Designing a nanobody against a YlxR domain protein

The target is a bacterial protein containing a YlxR domain.

Target sequence: MAEVTNKSRPRHVPQRTCVACRRTTVKRDLVRIVRTPEGTVEIDASGKKSGRGAYLCRAQQCWQSALKKERLDYALKTKLTPAEKEALLQYAHSLPAQSEEG

The starting binder is a 118-residue nanobody: EVQLQASGGGLVQPGGSLRLSCAASGITTIPAVMSWYRQAPGKQREVVATIDTGLTPNYQDSVEGRFTISRDMAKNTVYLQMNSLKPEDTAVYFCNALPTSGGLNLYWGQGTQVTVSS

The predicted pose of the binder on its target:
Amino acid sequence: MAEVTNKSRPRHVPQRTCVACRRTTVKRDLVRIVRTPEGTVEIDASGKKSGRGAYLCRAQQCWQSALKKERLDYALKTKLTPAEKEALLQYAHSLPAQSEEG
Amino acid sequence: EVQLQASGGGLVQPGGSLRLSCAASGITTIPAVMSWYRQAPGKQREVVATIDTGLTPNYQDSVEGRFTISRDMAKNTVYLQMNSLKPEDTAVYFCNALPTSGGLNLYWGQGTQVTVSS
């Protein structure tokens, strides 16, 4: 990791960690879920929405795991309703079953 | 405000075909995913097929090869062509659309009954 040294990179490439599988990769390879200041939970495709964010891989298994184990609830500091969980799983059904890079 | 109207169900014999359609209204952005679900008596509602903005479909294993999902992006309408129908396809079929703005809400309007019986 380019953690302590000034020698690592000529520019910063933002990375985030999947709350389900704990992989760290570039931010654009993950899906951001956000709890907005208004308290709504949304999928943040643009990365521009204000609020507390959490990231998941583009893989169904990560979404299923995060929802089953309430890891997304913890990361967003909220209690997802059954309706919200259903919507997130519907989105996940459109993703590959497993990460292509995994 | 978001409303979905599913139609096209009916009673058919095994081996028959039906075409379902579902229009979504009140959506301000193109939905990321549109989907068909079904619920048989005594069972939980299950996903049948999904289609994203790239028109990439995904199917439940039991319907792949027999069902075809398609989508009209301009009309926010999703279709399900159901061929080679079997008695186990008997269920109420629902559609939904997943907007990515204004919260994560799946609107479940009235479904359409599909009955496959000899």

The site combines a target helix, running through Glu86, Ala87, Gln90, Tyr91 and His93, with a neighbouring strand that includes Val41, Glu42 and Ile43. The binder's CDR3 loop reaches both, while CDR1, CDR2 and part of the framework meet the helix. Numbering is sequential along each chain, with no antibody scheme.

Every structure and outcome here is a prediction, with no binding measurements behind it. Each variant is made from, and compared with, the working design, the best one so far. Residues belong to the binder unless marked as the target's.

1. In CDR3, Gly103 hydrogen-bonds through its backbone to target Glu42, Asn105 makes no lasting contact, and Leu106 rests on target Glu86, Ala87 and Gln90. Would Gly103 to Tyr, Asn105 to Arg and Leu106 to Val make the binder better? Probably, yes, and this variant becomes the working design. Tyr103 meets target Thr40, Arg105 grazes target Ala83 and Ala87, and Val106 keeps the leucine's partners. The loop loses backbone hydrogen bonds to the strand, so the new side-chain contacts may compensate, though no single edit can be credited.

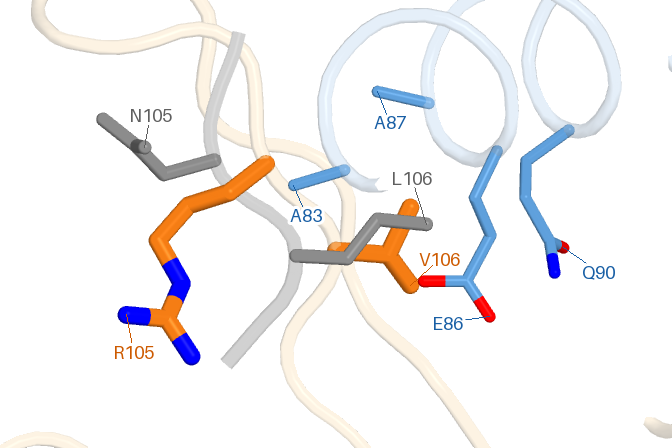
Leu106 to Val and Asn105 to Arg beside target Ala83, Glu86, Ala87 and Gln90, with old side chains gray, new ones orange and target residues blue. Each close-up shows one of several predicted models, with close polar atoms joined by dashes; the text follows the consensus of the predictions, so the two can differ.

2. Thr50 in CDR2 lies against target His93 and Ser94 and hydrogen-bonds to the histidine's backbone. Would you expect Thr50 to Ser to loosen the binder's hold? Yes, the predicted hold loosens. Serine only brushes target His93 and lacks the hydrogen bond. Threonine's extra methyl group probably helps fill the space against the helix.

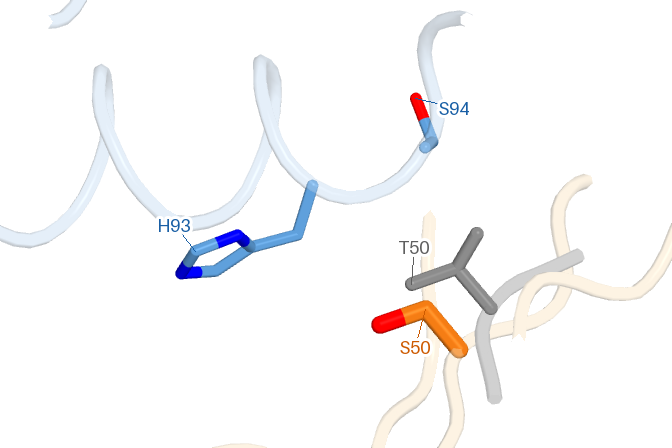
Thr50 to Ser beside target His93 and Ser94.

3. Pro99 in CDR3 has no stable contact with the target. Does the Pro99 to Ile variant bind less or more avidly than the working design? Much more avidly, by prediction, and the edit is carried forward. Ile99 stays off the target too, but Thr100 now meets target Ile43 and forms a backbone-to-backbone hydrogen bond with it, while Gly102 regains a bond to target Glu42. Some contacts go, including Thr50's hydrogen bond. Removing proline's rigid ring may let the loop settle along the strand.

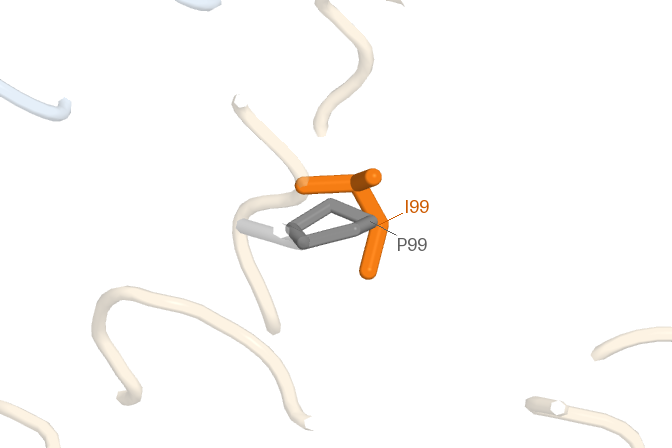
Pro99 to Ile, with no target residue close enough to draw.

4. Thr100 holds target Ile43, Tyr103 skims target Val41 and Glu42, and Arg105 grazes the helix. Is a variant with Thr100 to Ile, Tyr103 to Gly and Arg105 to Lys an improvement or a regression? Neither; it is predicted to perform on par, and the working design stands. Ile100, branched like threonine, keeps the same contacts. Gly103 bonds to target Glu42, Lys105 stays clear of the target, and Tyr37 loses a hydrogen bond to target Gln90. Gains and losses may cancel.

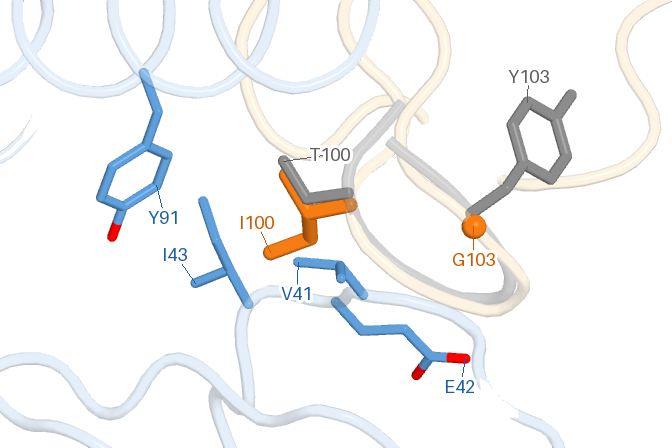
Thr100 to Ile and Tyr103 to Gly beside target Val41, Glu42, Ile43 and Tyr91.

5. Leu98 in CDR3 nestles against target Ala87, Gln90 and Tyr91. Does Leu98 to His sacrifice binding strength? Yes, predicted strength falls sharply. The variant cannot be placed reliably on the target, so its contacts are unknown. A rigid, polar ring probably suits this largely nonpolar patch of helix poorly.

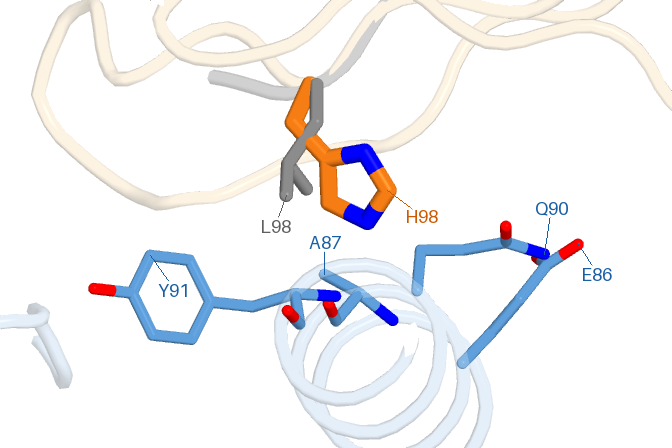
Leu98 to His, laid onto the earlier design's pose, beside target Ala87, Gln90 and Tyr91.

6. Thr53 in CDR2 sits away from the interface. Would Thr53 to Ser make the binder better? Probably not; it looks unchanged, and threonine stays. Serine makes no lasting contact either, so the missing methyl group presumably matters little here.

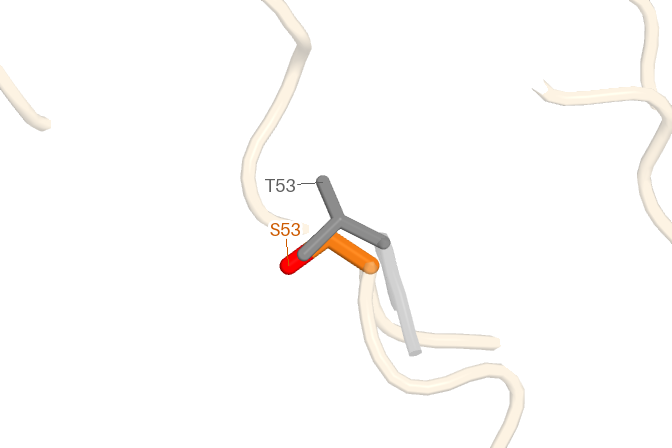
Thr53 to Ser, with no target residue near enough to show.

7. Asn58 in CDR2 hydrogen-bonds to the backbone of target Leu95, Leu98 rests on the helix, and Gly102 bonds to target Glu42. Would you expect Asn58 to Tyr, Leu98 to Val and Gly102 to Thr to loosen the hold? No, the modelled hold is about the same, and the edits are not adopted. Tyr58 gives up the hydrogen bond and only grazes target His93. Val98 and Thr102 keep their predecessors' contacts, while Ala32 and Thr100 reach target Tyr91. Opposing effects could be hidden in this tie.

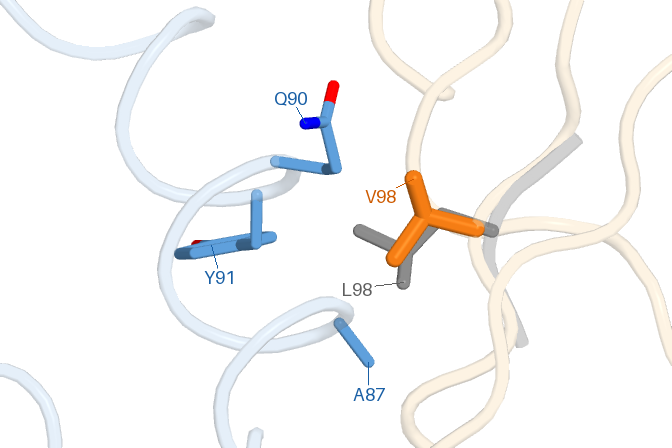
Leu98 to Val beside target Ala87, Gln90 and Tyr91.

8. Leu104 in CDR3 sits between strand and helix, touching target Val41, Glu42, Ile43, Glu84, Ala87 and Leu88. Leu98 and Val106 lie along the helix. Do Leu98 to Phe, Leu104 to Glu and Val106 to Ile make binding less or more avid? Far less avid, by prediction, with no dependable model of the complex. A negative charge in a greasy groove bordered by glutamates is a plausible cause, but the edits cannot be separated.

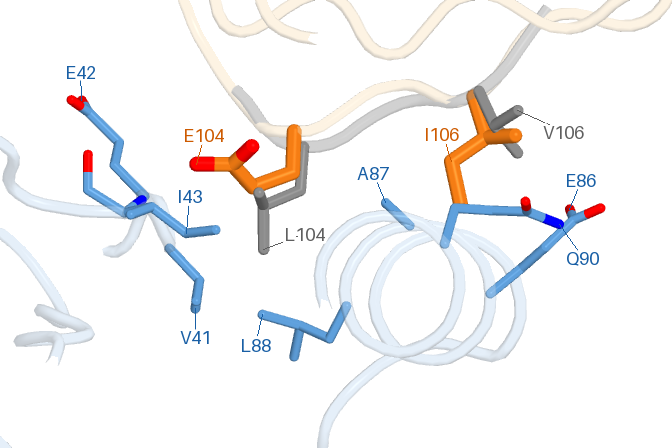
Leu104 to Glu and Val106 to Ile, laid onto the earlier pose, beside target Val41, Ile43, Glu86, Leu88 and Gln90.

9. Asn96 in CDR3 hydrogen-bonds to target Gln90, while Asn58 and Thr100 bond to the backbone of target Leu95 and Ile43 respectively. Do Asn58 to Tyr, Asn96 to Leu and Thr100 to Ile bring an improvement or a regression? A large predicted regression, leaving the binder's position uncertain. Tyr58 and Ile100 each appeared in a variant that held level, so suspicion falls on Leu96, whose side chain cannot hydrogen-bond. That edit is not tested alone.

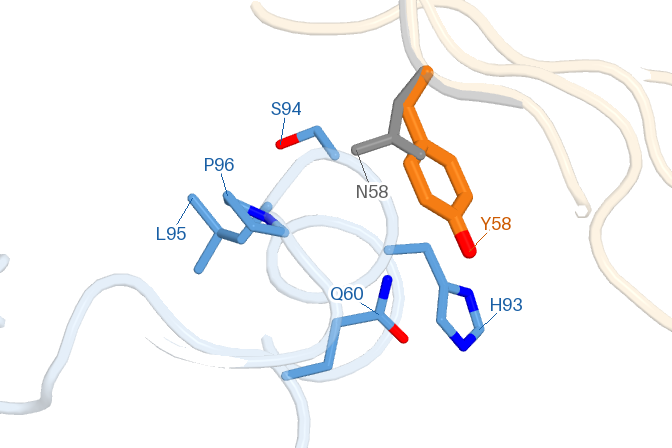
Asn58 to Tyr, laid onto the earlier pose, beside target His93, Ser94, Leu95 and Pro96.

10. Thr100 and Gly102 tie CDR3 to target Ile43 and Glu42, and Leu104 fills the groove. Do Thr100 to Ser, Gly102 to Ser and Leu104 to Tyr sacrifice binding strength? Yes, a great deal of computed strength is lost. The binder sits differently: Ser100 lets go, Ser102 only brushes target Glu42, and Tyr104 retains just target Ile43. Ser35 gains a hydrogen bond to target Gln90. Tyrosine may be too bulky for the groove, though the serines could share the blame.

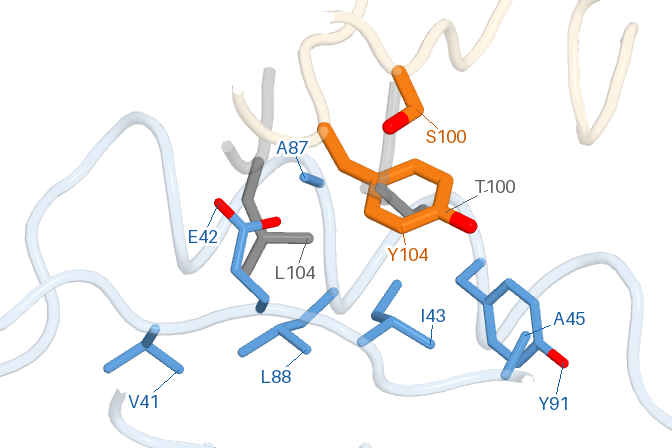
Leu104 to Tyr and Thr100 to Ser beside target Val41, Ile43, Leu88 and Tyr91.

11. Leu98 touches the helix, Gly102 the strand, and Leu104 both. Would Leu98 to Phe, Gly102 to Met and Leu104 to Lys make the binder better? Probably not; it looks far worse, and no trustworthy complex emerges. Extra bulk against the helix and a charge in the groove are both possible causes.

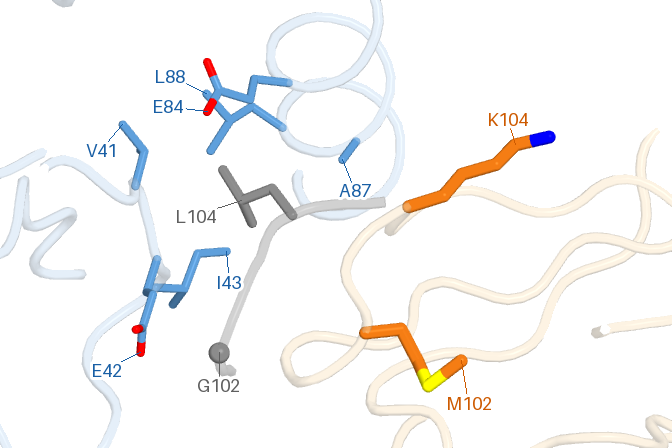
Leu104 to Lys and Gly102 to Met, laid onto the earlier pose, beside target Val41, Glu42, Ile43 and Leu88.

12. Thr50 rests on target His93 and Ser94, while Tyr103 and Arg105 skim the strand and helix respectively. Would you expect Thr50 to Phe, Tyr103 to Arg and Arg105 to Trp to loosen the hold? Yes, the predicted hold loosens greatly. Phe50 keeps threonine's partners, Arg103 meets target Thr40, and Trp105 meets target Ala83. Leu104 gains a backbone bond to target Val41, but Asn58, Thr100 and Gly102 lose their hydrogen bonds. The new side chains may together nudge the loops out of place.

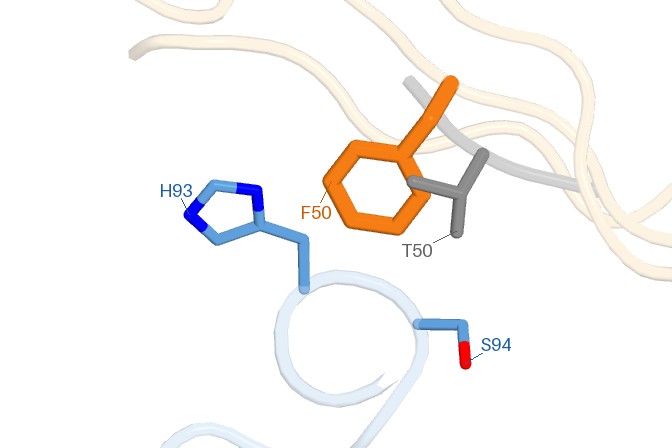
Thr50 to Phe beside target His93 and Ser94.

13. Leu104 is cradled by target Val41, Ile43, Ala87 and Leu88, with target Glu42 and Glu84 alongside. With Leu104 to Lys alone, does the variant bind less or more avidly? Far less avidly, in the prediction, and its placement is unreliable. Although lysine could pair with nearby glutamates, the result suggests that the groove needs nonpolar filling and that burying a charge there is costly.

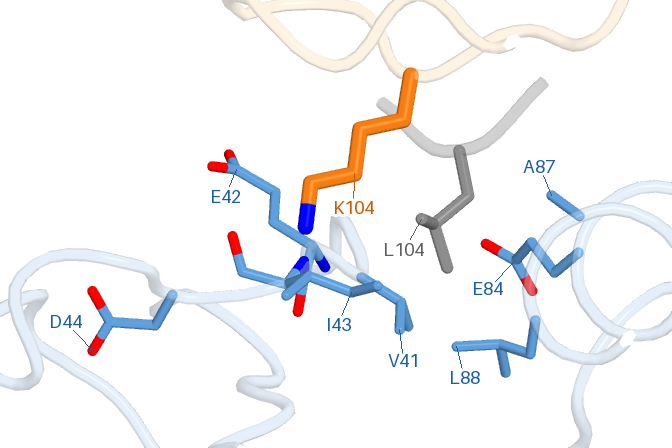
Leu104 to Lys, laid onto the earlier pose, beside target Val41, Glu42, Ile43, Glu84 and Leu88.

14. Val33 in CDR1 touches target Tyr91 and Ser94, Thr100 holds target Ile43, and Leu104 occupies the groove. Are Val33 to Lys, Thr100 to Asn and Leu104 to Lys an improvement or a regression? A steep predicted regression, without a credible bound arrangement. Lys104 is damaging enough by itself, so this says little about the other edits.

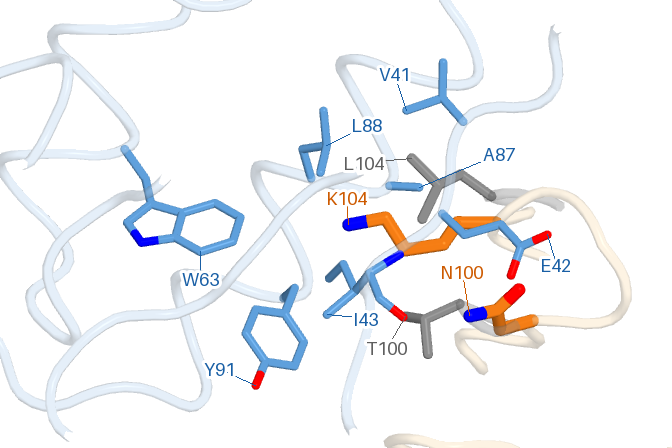
Leu104 to Lys and Thr100 to Asn, laid onto the earlier pose, beside target Val41, Ile43, Leu88 and Tyr91.

15. Leu98 lies by target Ala87 and Tyr91, Gly102 bonds to target Glu42, and Leu104 bridges strand and helix. Do Leu98 to Asp, Gly102 to Glu and Leu104 to Ile sacrifice binding strength? Yes, predicted strength drops heavily, and the contacts cannot be read with confidence. Aspartate puts charge on a nonpolar patch, and Glu102 may repel target Glu42. Whether isoleucine alone would fit the groove remains open.

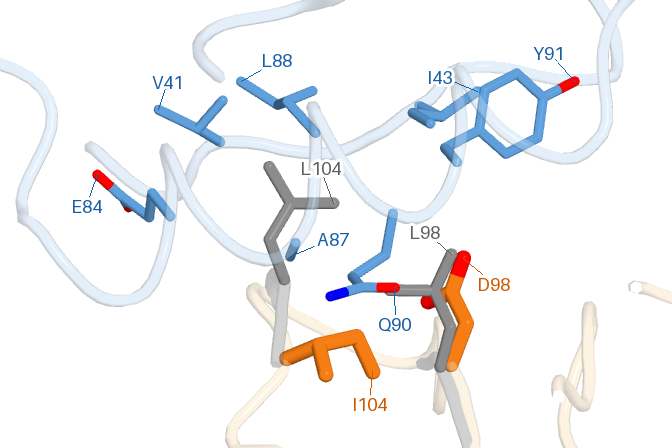
Leu104 to Ile and Leu98 to Asp, laid onto the earlier pose, beside target Val41, Ile43, Ala87 and Tyr91.

16. Leu98 contacts target Ala87, Gln90 and Tyr91. Would Leu98 to Phe, on its own, make the binder better? Probably not; it looks much worse, with no reliable binding position. Phenylalanine is hydrophobic yet fares poorly, as histidine does, which suggests that the space is too tight for a ring.

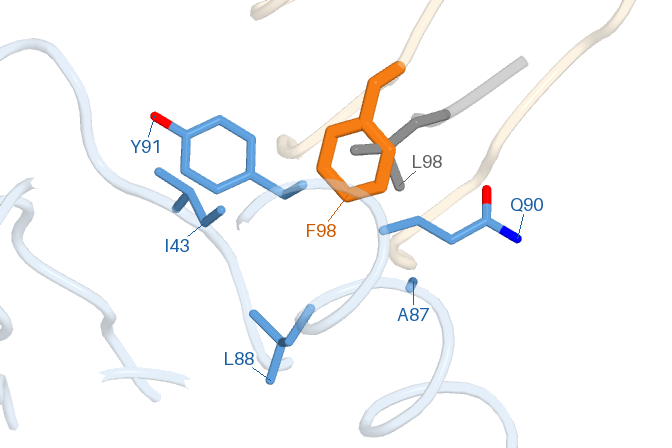
Leu98 to Phe beside target Ile43, Ala87, Gln90 and Tyr91.

17. Thr100 and Gly102 make backbone hydrogen bonds to target Ile43 and Glu42, and Arg105 grazes the helix. Would you expect Thr100 to Leu, Gly102 to Thr and Arg105 to Lys to loosen the hold? Yes, the modelled hold loosens markedly. Leu100 touches target Ile43 and Tyr91, and Thr102 and Lys105 make only glancing contacts. Thr50 regains its hydrogen bond, but both backbone bonds to the strand are gone. Thr102 and Lys105 were tolerated in other combinations, so leucine, which lacks threonine's branch next to the backbone, may be what unsettles the loop.

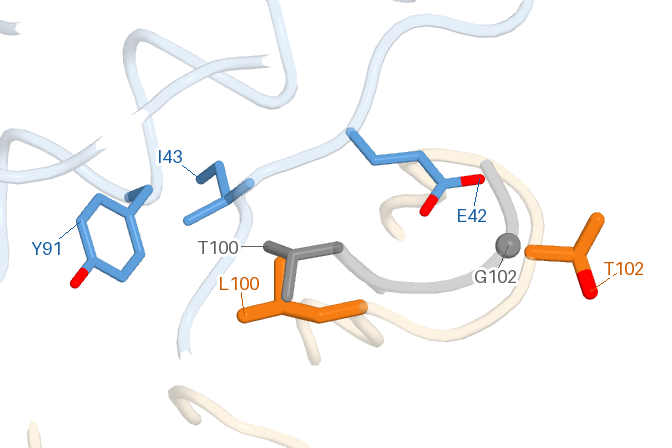
Thr100 to Leu and Gly102 to Thr beside target Glu42, Ile43 and Tyr91.

18. Leu98 still sits against target Ala87, Gln90 and Tyr91. With Leu98 to Val alone, does the variant bind less or more avidly? More avidly, by prediction, and it becomes the working design. Valine keeps those partners, and Ala32 and Thr100 gain contact with target Tyr91, although Leu104 leaves target Ala87. The shorter side chain probably lets its neighbours close around the tyrosine. The accompanying edits in variant 7 may have masked this benefit.

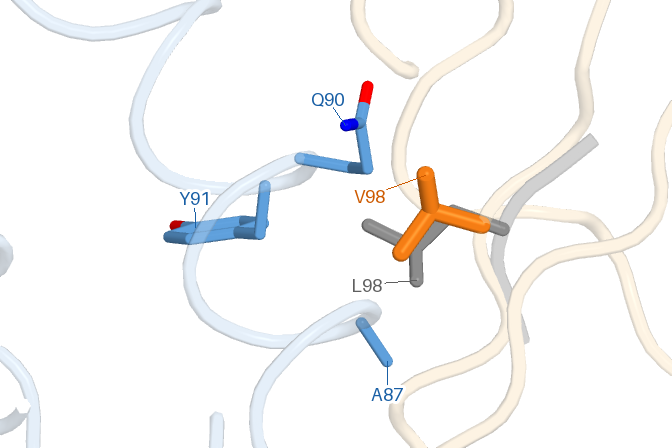
Leu98 to Val beside target Ala87, Gln90 and Tyr91.

19. Thr50 lies against target His93 and Ser94. Is Thr50 to Leu an improvement or a regression? Neither; predicted binding is on par, and threonine stays. Leucine touches the same residues, while Val33 loses contact with target Ser94 and Tyr37 no longer rests against target Gln90. Given serine's poorer showing, filling this space seems to matter more than supplying a hydroxyl.

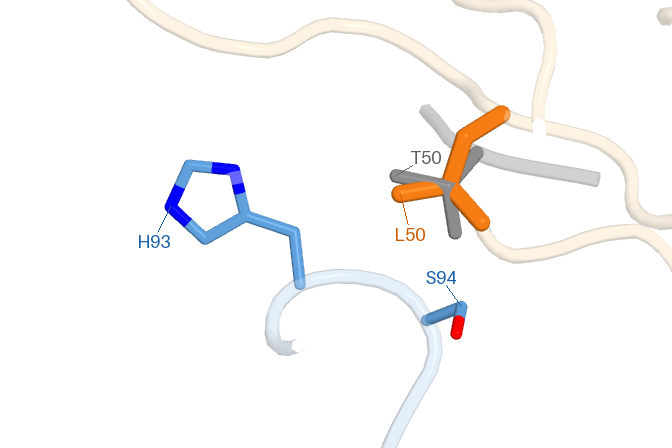
Thr50 to Leu beside target His93 and Ser94.

The best design overall is variant 18, carrying Leu98 to Val, Pro99 to Ile, Gly103 to Tyr, Asn105 to Arg and Leu106 to Val. It is predicted to bind far better than the start, with a confidently modelled interface.

Final sequence: EVQLQASGGGLVQPGGSLRLSCAASGITTIPAVMSWYRQAPGKQREVVATIDTGLTPNYQDSVEGRFTISRDMAKNTVYLQMNSLKPEDTAVYFCNAVITSGYLRVYWGQGTQVTVSS

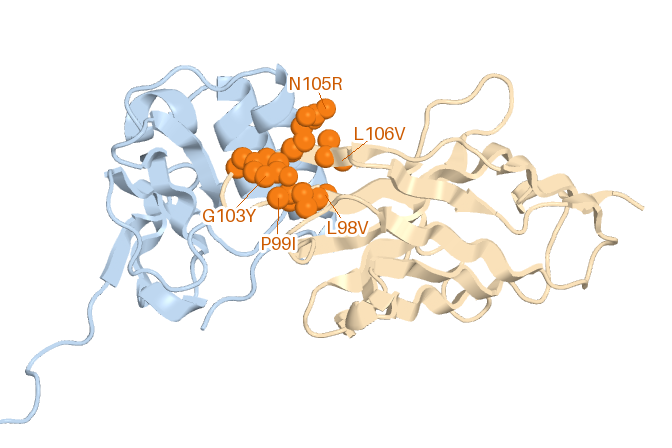
The whole final complex, with the target pale blue, the binder pale orange and side chains that differ from the start as orange spheres.

The predictions favor a binder whose CDR3 grips both helix and strand. Leucine at 104 fills the groove by target Val41 and Leu88, and a small aliphatic side chain at 98, with valine ahead of leucine, fits against target Ala87 and Tyr91. Isoleucine in place of proline at 99 seems to help the backbone at 100 and 102 bond to target Ile43 and Glu42. Threonine or isoleucine at 100 preserves that arrangement.

Along the helix, the favored design offers target Gln90 hydrogen-bonding partners in Asn96 and Tyr37. Ala32 and Val33 flank target Tyr91, Val106 and Trp108 meet target Glu86, and threonine or leucine at 50 covers target His93 and Ser94. The predictions argue against rings at 98, lysine at 104 and serine at 50. Less certainly, since these edits come only in combinations, they also discourage acidic residues at 98 or 104, tyrosine at 104, and leucine at 96 or 100.